A surface that mixes exposed hydrocarbon with closely spaced charges of both signs poses an awkward problem: a partner must cover the first while finding acceptable neighbours for the second. The site examined here, on a DUF488 domain-containing protein from Planctomycetota, was of this kind, with acidic and aromatic strand residues lying beside helices bearing leucine, lysine and arginine.

The target sequence was: MSVGIKTKSIYDEGTPGEGFRLLVMRRWPRGIRKTRIDEWDRDLSPSLGLLNDWIKKKIHFKEFKKRYVNEMRGSLQRQKIQLLAERAEKETIILLCHEEEDTYCHRKMLKELIDKCR

The starting binder, a nanobody, was: DVQLVESGGGLVQPGGSLRLSCAASESISGHYSMAWYRQGPGEQRELVAVITSEGLTNYADSVKGRFTISRDNAKNMVYLLMSNLRPEDTAVYYCNRSTSGPWGQGTQVTVSS

Numbering is sequential along each chain and follows no antibody scheme. Initially, the binder's CDR1 hydrogen-bonded to target K34, D38 and E39, its CDR2 lay against target Q79, L83 and R87, and its framework L47 rested on target L76 and Q79. Each candidate was made from the best design so far, called the parent. Structures and effects alike came from computation, not from experiment.

The first candidate, S98G+S100M, changed two CDR3 serines that grazed target D43 and R26, respectively. The short version was likely worse binding. The variant could not be placed reliably on the target, so the cause remained open; glycine may have loosened the loop, or methionine may have lacked room.

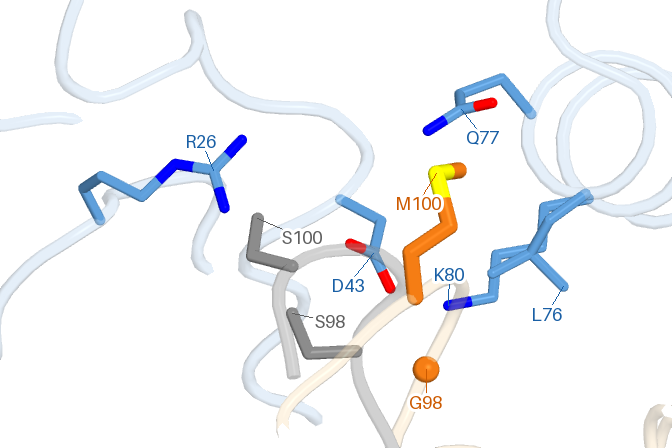
S98G+S100M is overlaid on the parent's pose near target R26 and D43, with old side chains gray, new ones orange and target residues blue. The close-ups each come from a single predicted structure, whose polar contacts are dashed; the text counts only contacts that most of the models share.

S53K+T99N replaced a CDR2 serine lying at the edge of target F20 and E39, and a CDR3 threonine just reaching target D43. With these swapped in, the nanobody ended up a weaker binder in the prediction. No dependable pose emerged to show whether lysine could reach the nearby glutamate, and neither replacement could be blamed alone.

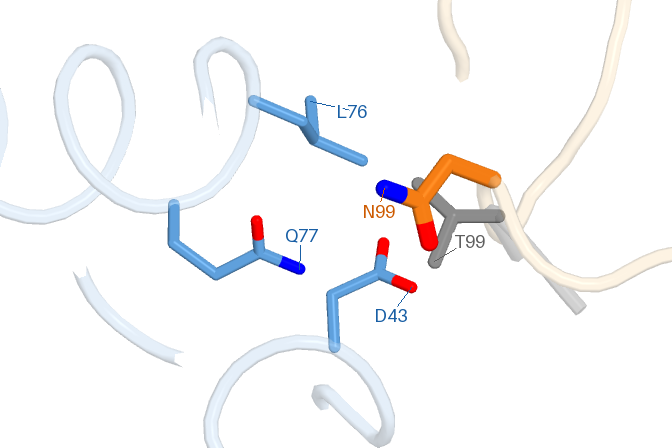
T99N is shown with target D43, L76 and Q77.

S53F changed only that CDR2 serine, beside target F20 and E39. With it, the modelled binder appeared to bind less tightly. Its contacts were uncertain, but phenylalanine and lysine are both much larger than serine, so limited space at position 53 would fit both results.

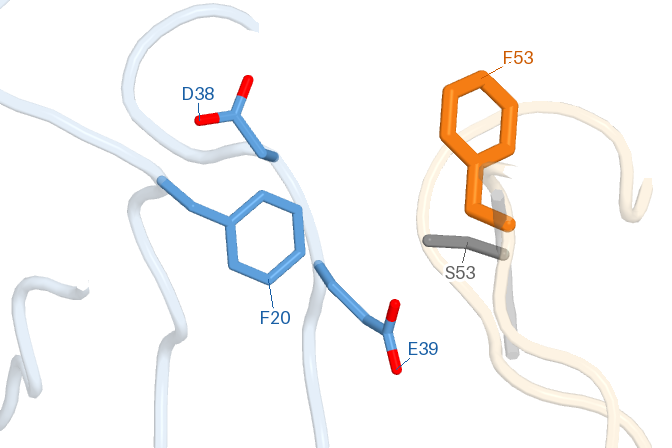
S53F is shown with target F20, D38 and E39.

E54N+L56N replaced the CDR2 glutamate that formed a salt bridge with target R87, along with a leucine that brushed target L83. The variant's predicted affinity probably sank below the parent's. There was no trustworthy pose to inspect, although losing the charge opposite the arginine was a plausible cost.

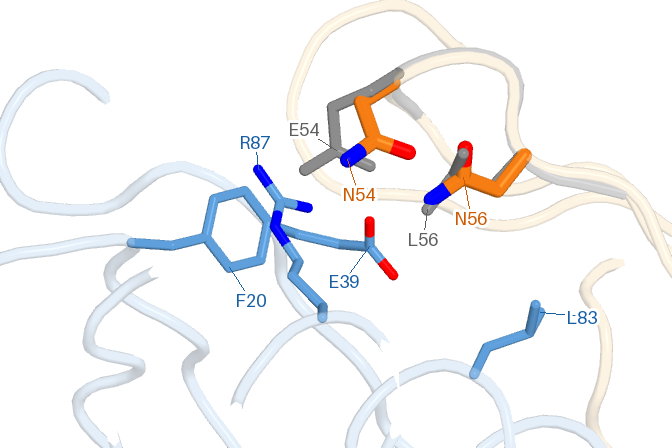
E54N+L56N is overlaid on the parent's pose near target F20, E39, L83 and R87.

Y59E+S98N altered two marginal contacts, those of CDR2 Y59 with target Q79 and of CDR3 S98 with target D43. The binder was predicted to hold the target less firmly. Its placement was unresolved, and the slight original contacts did not explain the loss.

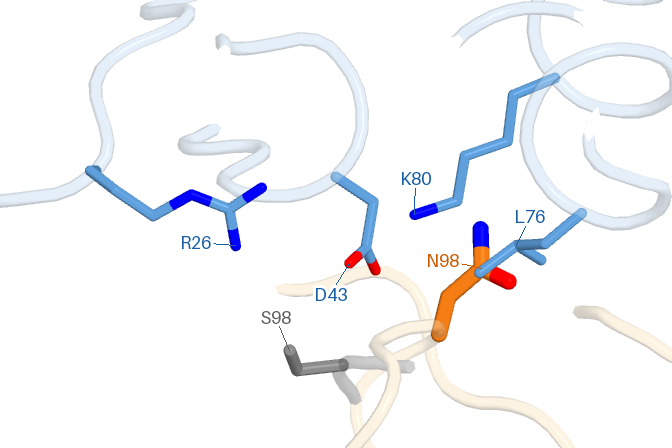
S98N is overlaid on the parent's pose near target R26, D43, L76 and K80.

S33N+S98G changed the CDR1 serine that hydrogen-bonded to target E39, together with the CDR3 serine near target D43. In short, binding was likely worse. No reliable geometry was obtained. The longer amide may have fitted the hydrogen bond poorly, but S98G had also appeared in an earlier weakened variant.

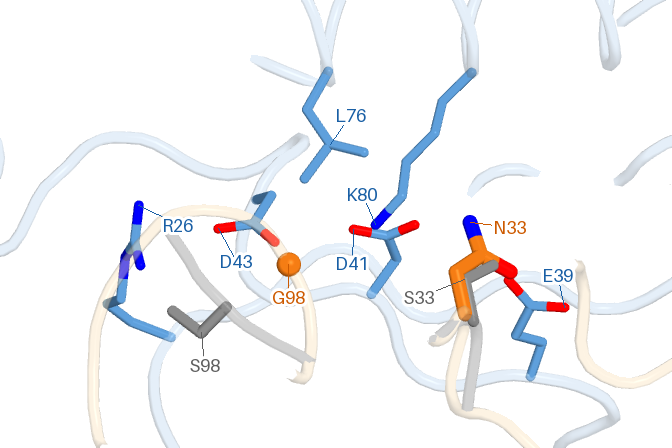
S33N+S98G is overlaid on the parent's pose near target E39, D41 and D43.

N58G removed a CDR2 side chain that lay against target Q79 and L83. With glycine swapped in, the nanobody ended up a far stronger binder by prediction, and this candidate became the parent. G58 only skimmed those two residues, and binder H31 lost its hydrogen bond to the backbone of target D38. Added contact therefore did not explain the gain. Glycine may have relieved crowding against the helix, spared a polar amide from burial beside leucine, or allowed a more comfortable backbone conformation.

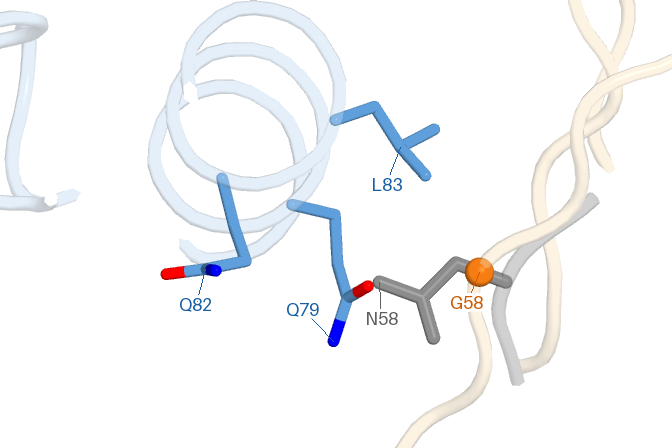
N58G is shown with target Q79, Q82 and L83.

T57L changed the adjacent CDR2 threonine, which had only glancing contact with target L83. The modelled binder appeared to bind less tightly than its new parent. Leucine made no more of that contact than threonine had, so it may have sacrificed a useful β-branched shape without gaining any packing.

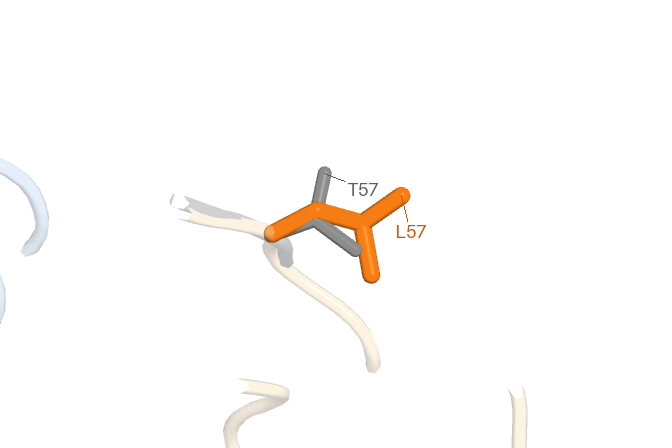
T57L is shown with no target residue close enough to be drawn.

S33E+G58A replaced the CDR1 serine bonded to target E39 and added a methyl group to the glycine beside target Q79 and L83. Predicted affinity probably fell far below the parent's. No pose could be assigned with confidence. Repulsion between the two glutamates and renewed crowding at position 58 were both reasonable explanations, and the pair did not separate them.

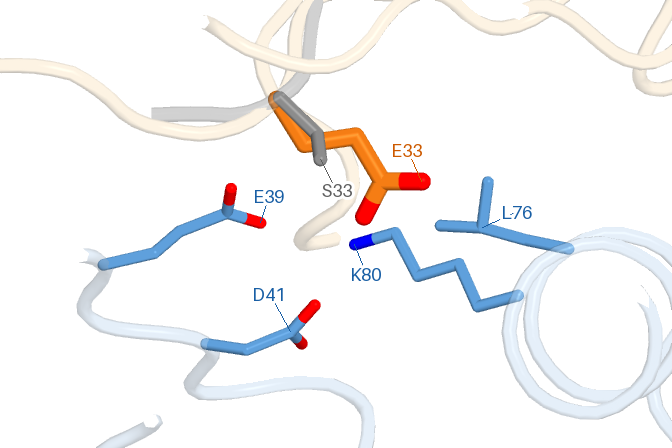
S33E is overlaid on the parent's pose near target E39, D41, L76 and K80.

E54D shortened the CDR2 acid by one methylene. In the parent, E54 rested against target F20 and R87, forming a salt bridge with the arginine while lying near the like charge of target E91. With aspartate, the binder was predicted to hold the target far more firmly, and the replacement was carried forward. D54 kept the salt bridge and the acidic neighbour but gave up the packing. The contacts alone did not account for the improvement; perhaps the shorter chain paid less in lost flexibility to form the same ion pair.

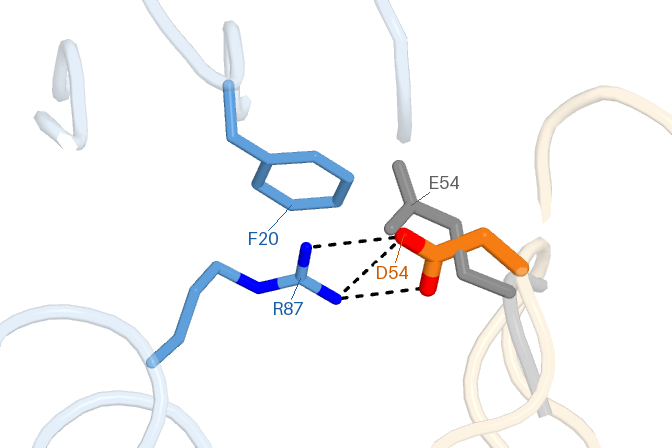
E54D is shown with target F20 and R87.

Y59A removed the ring from a CDR2 residue whose backbone now hydrogen-bonded to target Q79. The short version was likely no change in binding, and the parent was retained. Alanine preserved that bond, while binder H31 gained one to the backbone of target K34. Position 59 seemed to contribute through its main chain, which needs no aromatic ring.

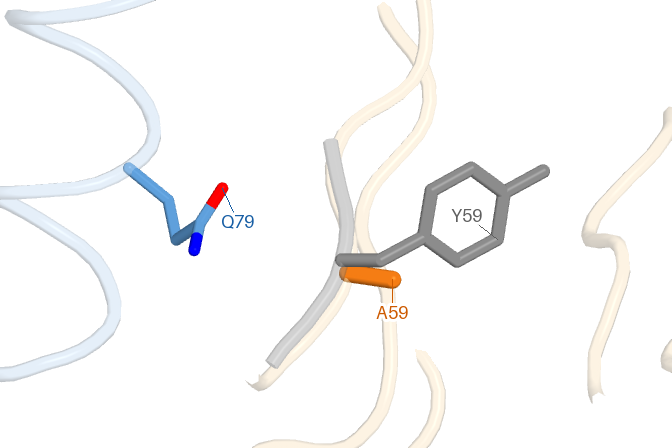
Y59A is shown with target Q79.

D54N+T99S neutralized the aspartate paired with target R87 and trimmed the CDR3 threonine, which by then hydrogen-bonded to target D43 and leaned on target L76. With both swapped in, the nanobody ended up a far weaker binder in the calculation. N54 still lay against the arginine and hydrogen-bonded to it, but the salt bridge was gone. S99 made only faint contact with target D43, L76 and Q77. Either the charge or the threonine methyl group, which may have oriented the hydroxyl, could have mattered.

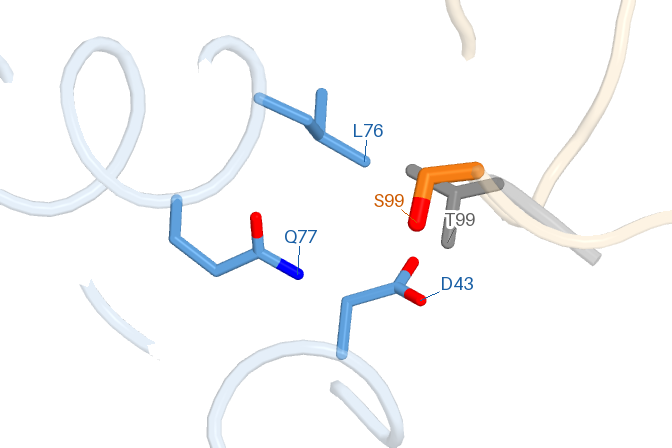
T99S is shown with target D43, L76 and Q77.

D54L+S98V put hydrocarbon side chains in place of the aspartate facing target R87 and the serine bordering target D43. The modelled binder appeared to bind much less tightly. It had no well-defined pose, but leucine cannot form an ion pair, and every candidate lacking an acid at position 54 had fared worse, though always with a second replacement present.

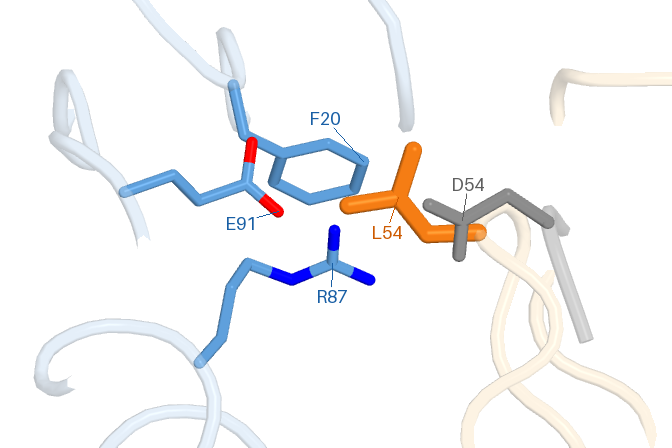
D54L is overlaid on the parent's pose near target F20, R87 and E91.

S33Y+Y59T changed the CDR1 serine, which in this parent lightly touched target E39, D41 and K80, and the tyrosine whose backbone bonded to target Q79. The variant's computed affinity probably sank far below the parent's. T59 kept the backbone bond and Y33 settled against target K80, but the binder shifted. Its Y32 left target W40 for F20, E39 and R87, while its H31 lost both the packing against target K34 and a main-chain hydrogen bond with target W40. The bulk at position 33 may have pushed CDR1 out of register with the strand.

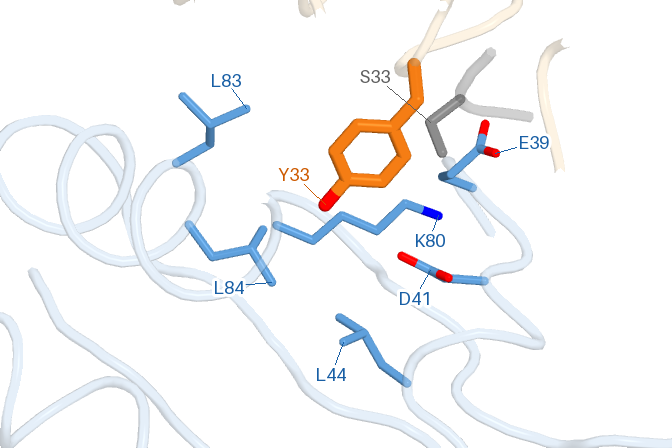
S33Y is shown with target E39, D41, K80 and L83.

R97K exchanged one base for another at a CDR3 position close to target R42. The binder was expected to hold the target about as firmly, and the parent stayed. Lysine left a positive charge near the same arginine, so any repulsion presumably persisted.

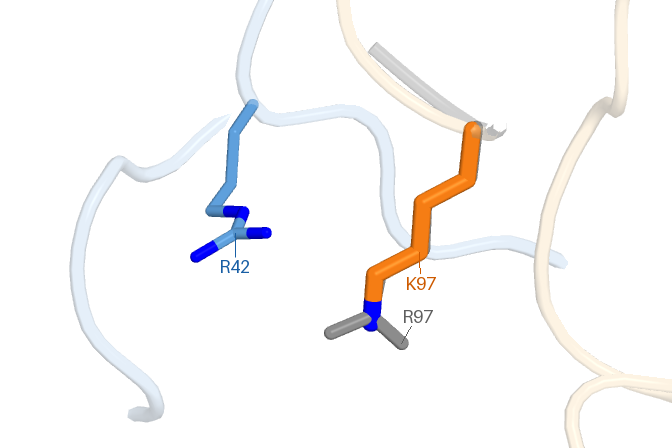
R97K is shown with target R42.

H31R+S98D replaced the CDR1 histidine, which lay against target K34 and I37 and shared a main-chain hydrogen bond with target W40, and the CDR3 serine at the fringe of target D43. In short, binding was likely better, and both replacements were kept. R31 retained the packing on target K34 and the bond to W40, and added hydrogen bonds to the target backbone at K34 and I37. D98 lay against target R42 in a salt bridge, despite the nearby like charge of target D43. Elsewhere, binder V50 gained contact with target K80, and binder T99 moved its packing from target L76 to D43. Arginine is well suited to bonding with backbone carbonyls, and aspartate offered the target arginine a countercharge, but their contributions were not separated.

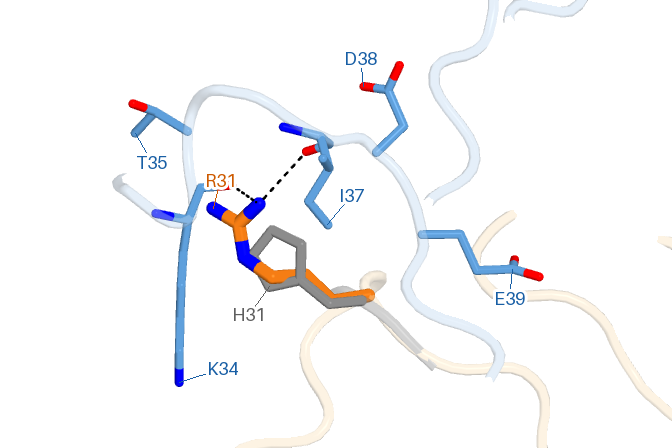
H31R is shown with target K34, T35, I37, D38 and E39.

The best design overall carried H31R+E54D+N58G+S98D. It was predicted to bind far better than the starting nanobody, with a confidently modelled interface.

Its sequence was: DVQLVESGGGLVQPGGSLRLSCAASESISGRYSMAWYRQGPGEQRELVAVITSDGLTGYADSVKGRFTISRDNAKNMVYLLMSNLRPEDTAVYYCNRDTSGPWGQGTQVTVSS

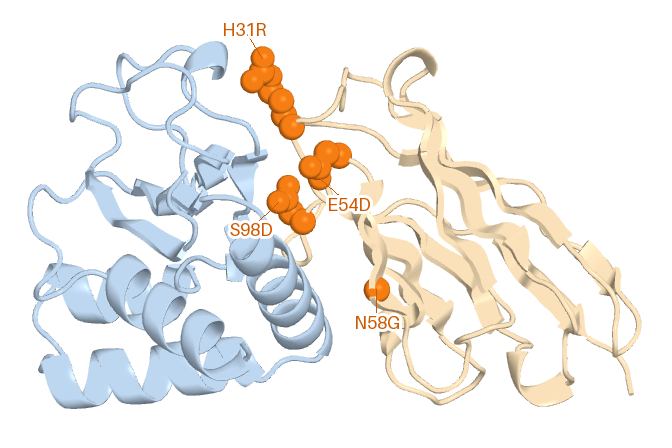
The whole final complex is shown with the target pale blue, the binder pale orange and the side chains that differ from the start as orange spheres.

The predictions favored a binder that covered the target's helical patch around L76, Q79 and K80 with L47 and V50, and surrounded that contact with well-fitted polar groups. The clearest preferences, each isolated by a single replacement, were glycine at binder position 58 and aspartate at 54, opposite target R87. Arginine at 31, bonding to the target backbone, and aspartate at 98, opposite target R42, were favored as a pair. Binder Y32 supplied an aromatic contact with target W40, while small hydroxyl residues served the acids: binder S33 and S53 bonded to target E39, and binder T99 to target D43.

Alanine was tolerated at binder position 59, and lysine at 97. The predictions disfavored a bulky residue at 53 and leucine at 57. On the less direct evidence of paired replacements, they also argued against enlarging S33, removing the charge at 54, or giving up the threonine at 99.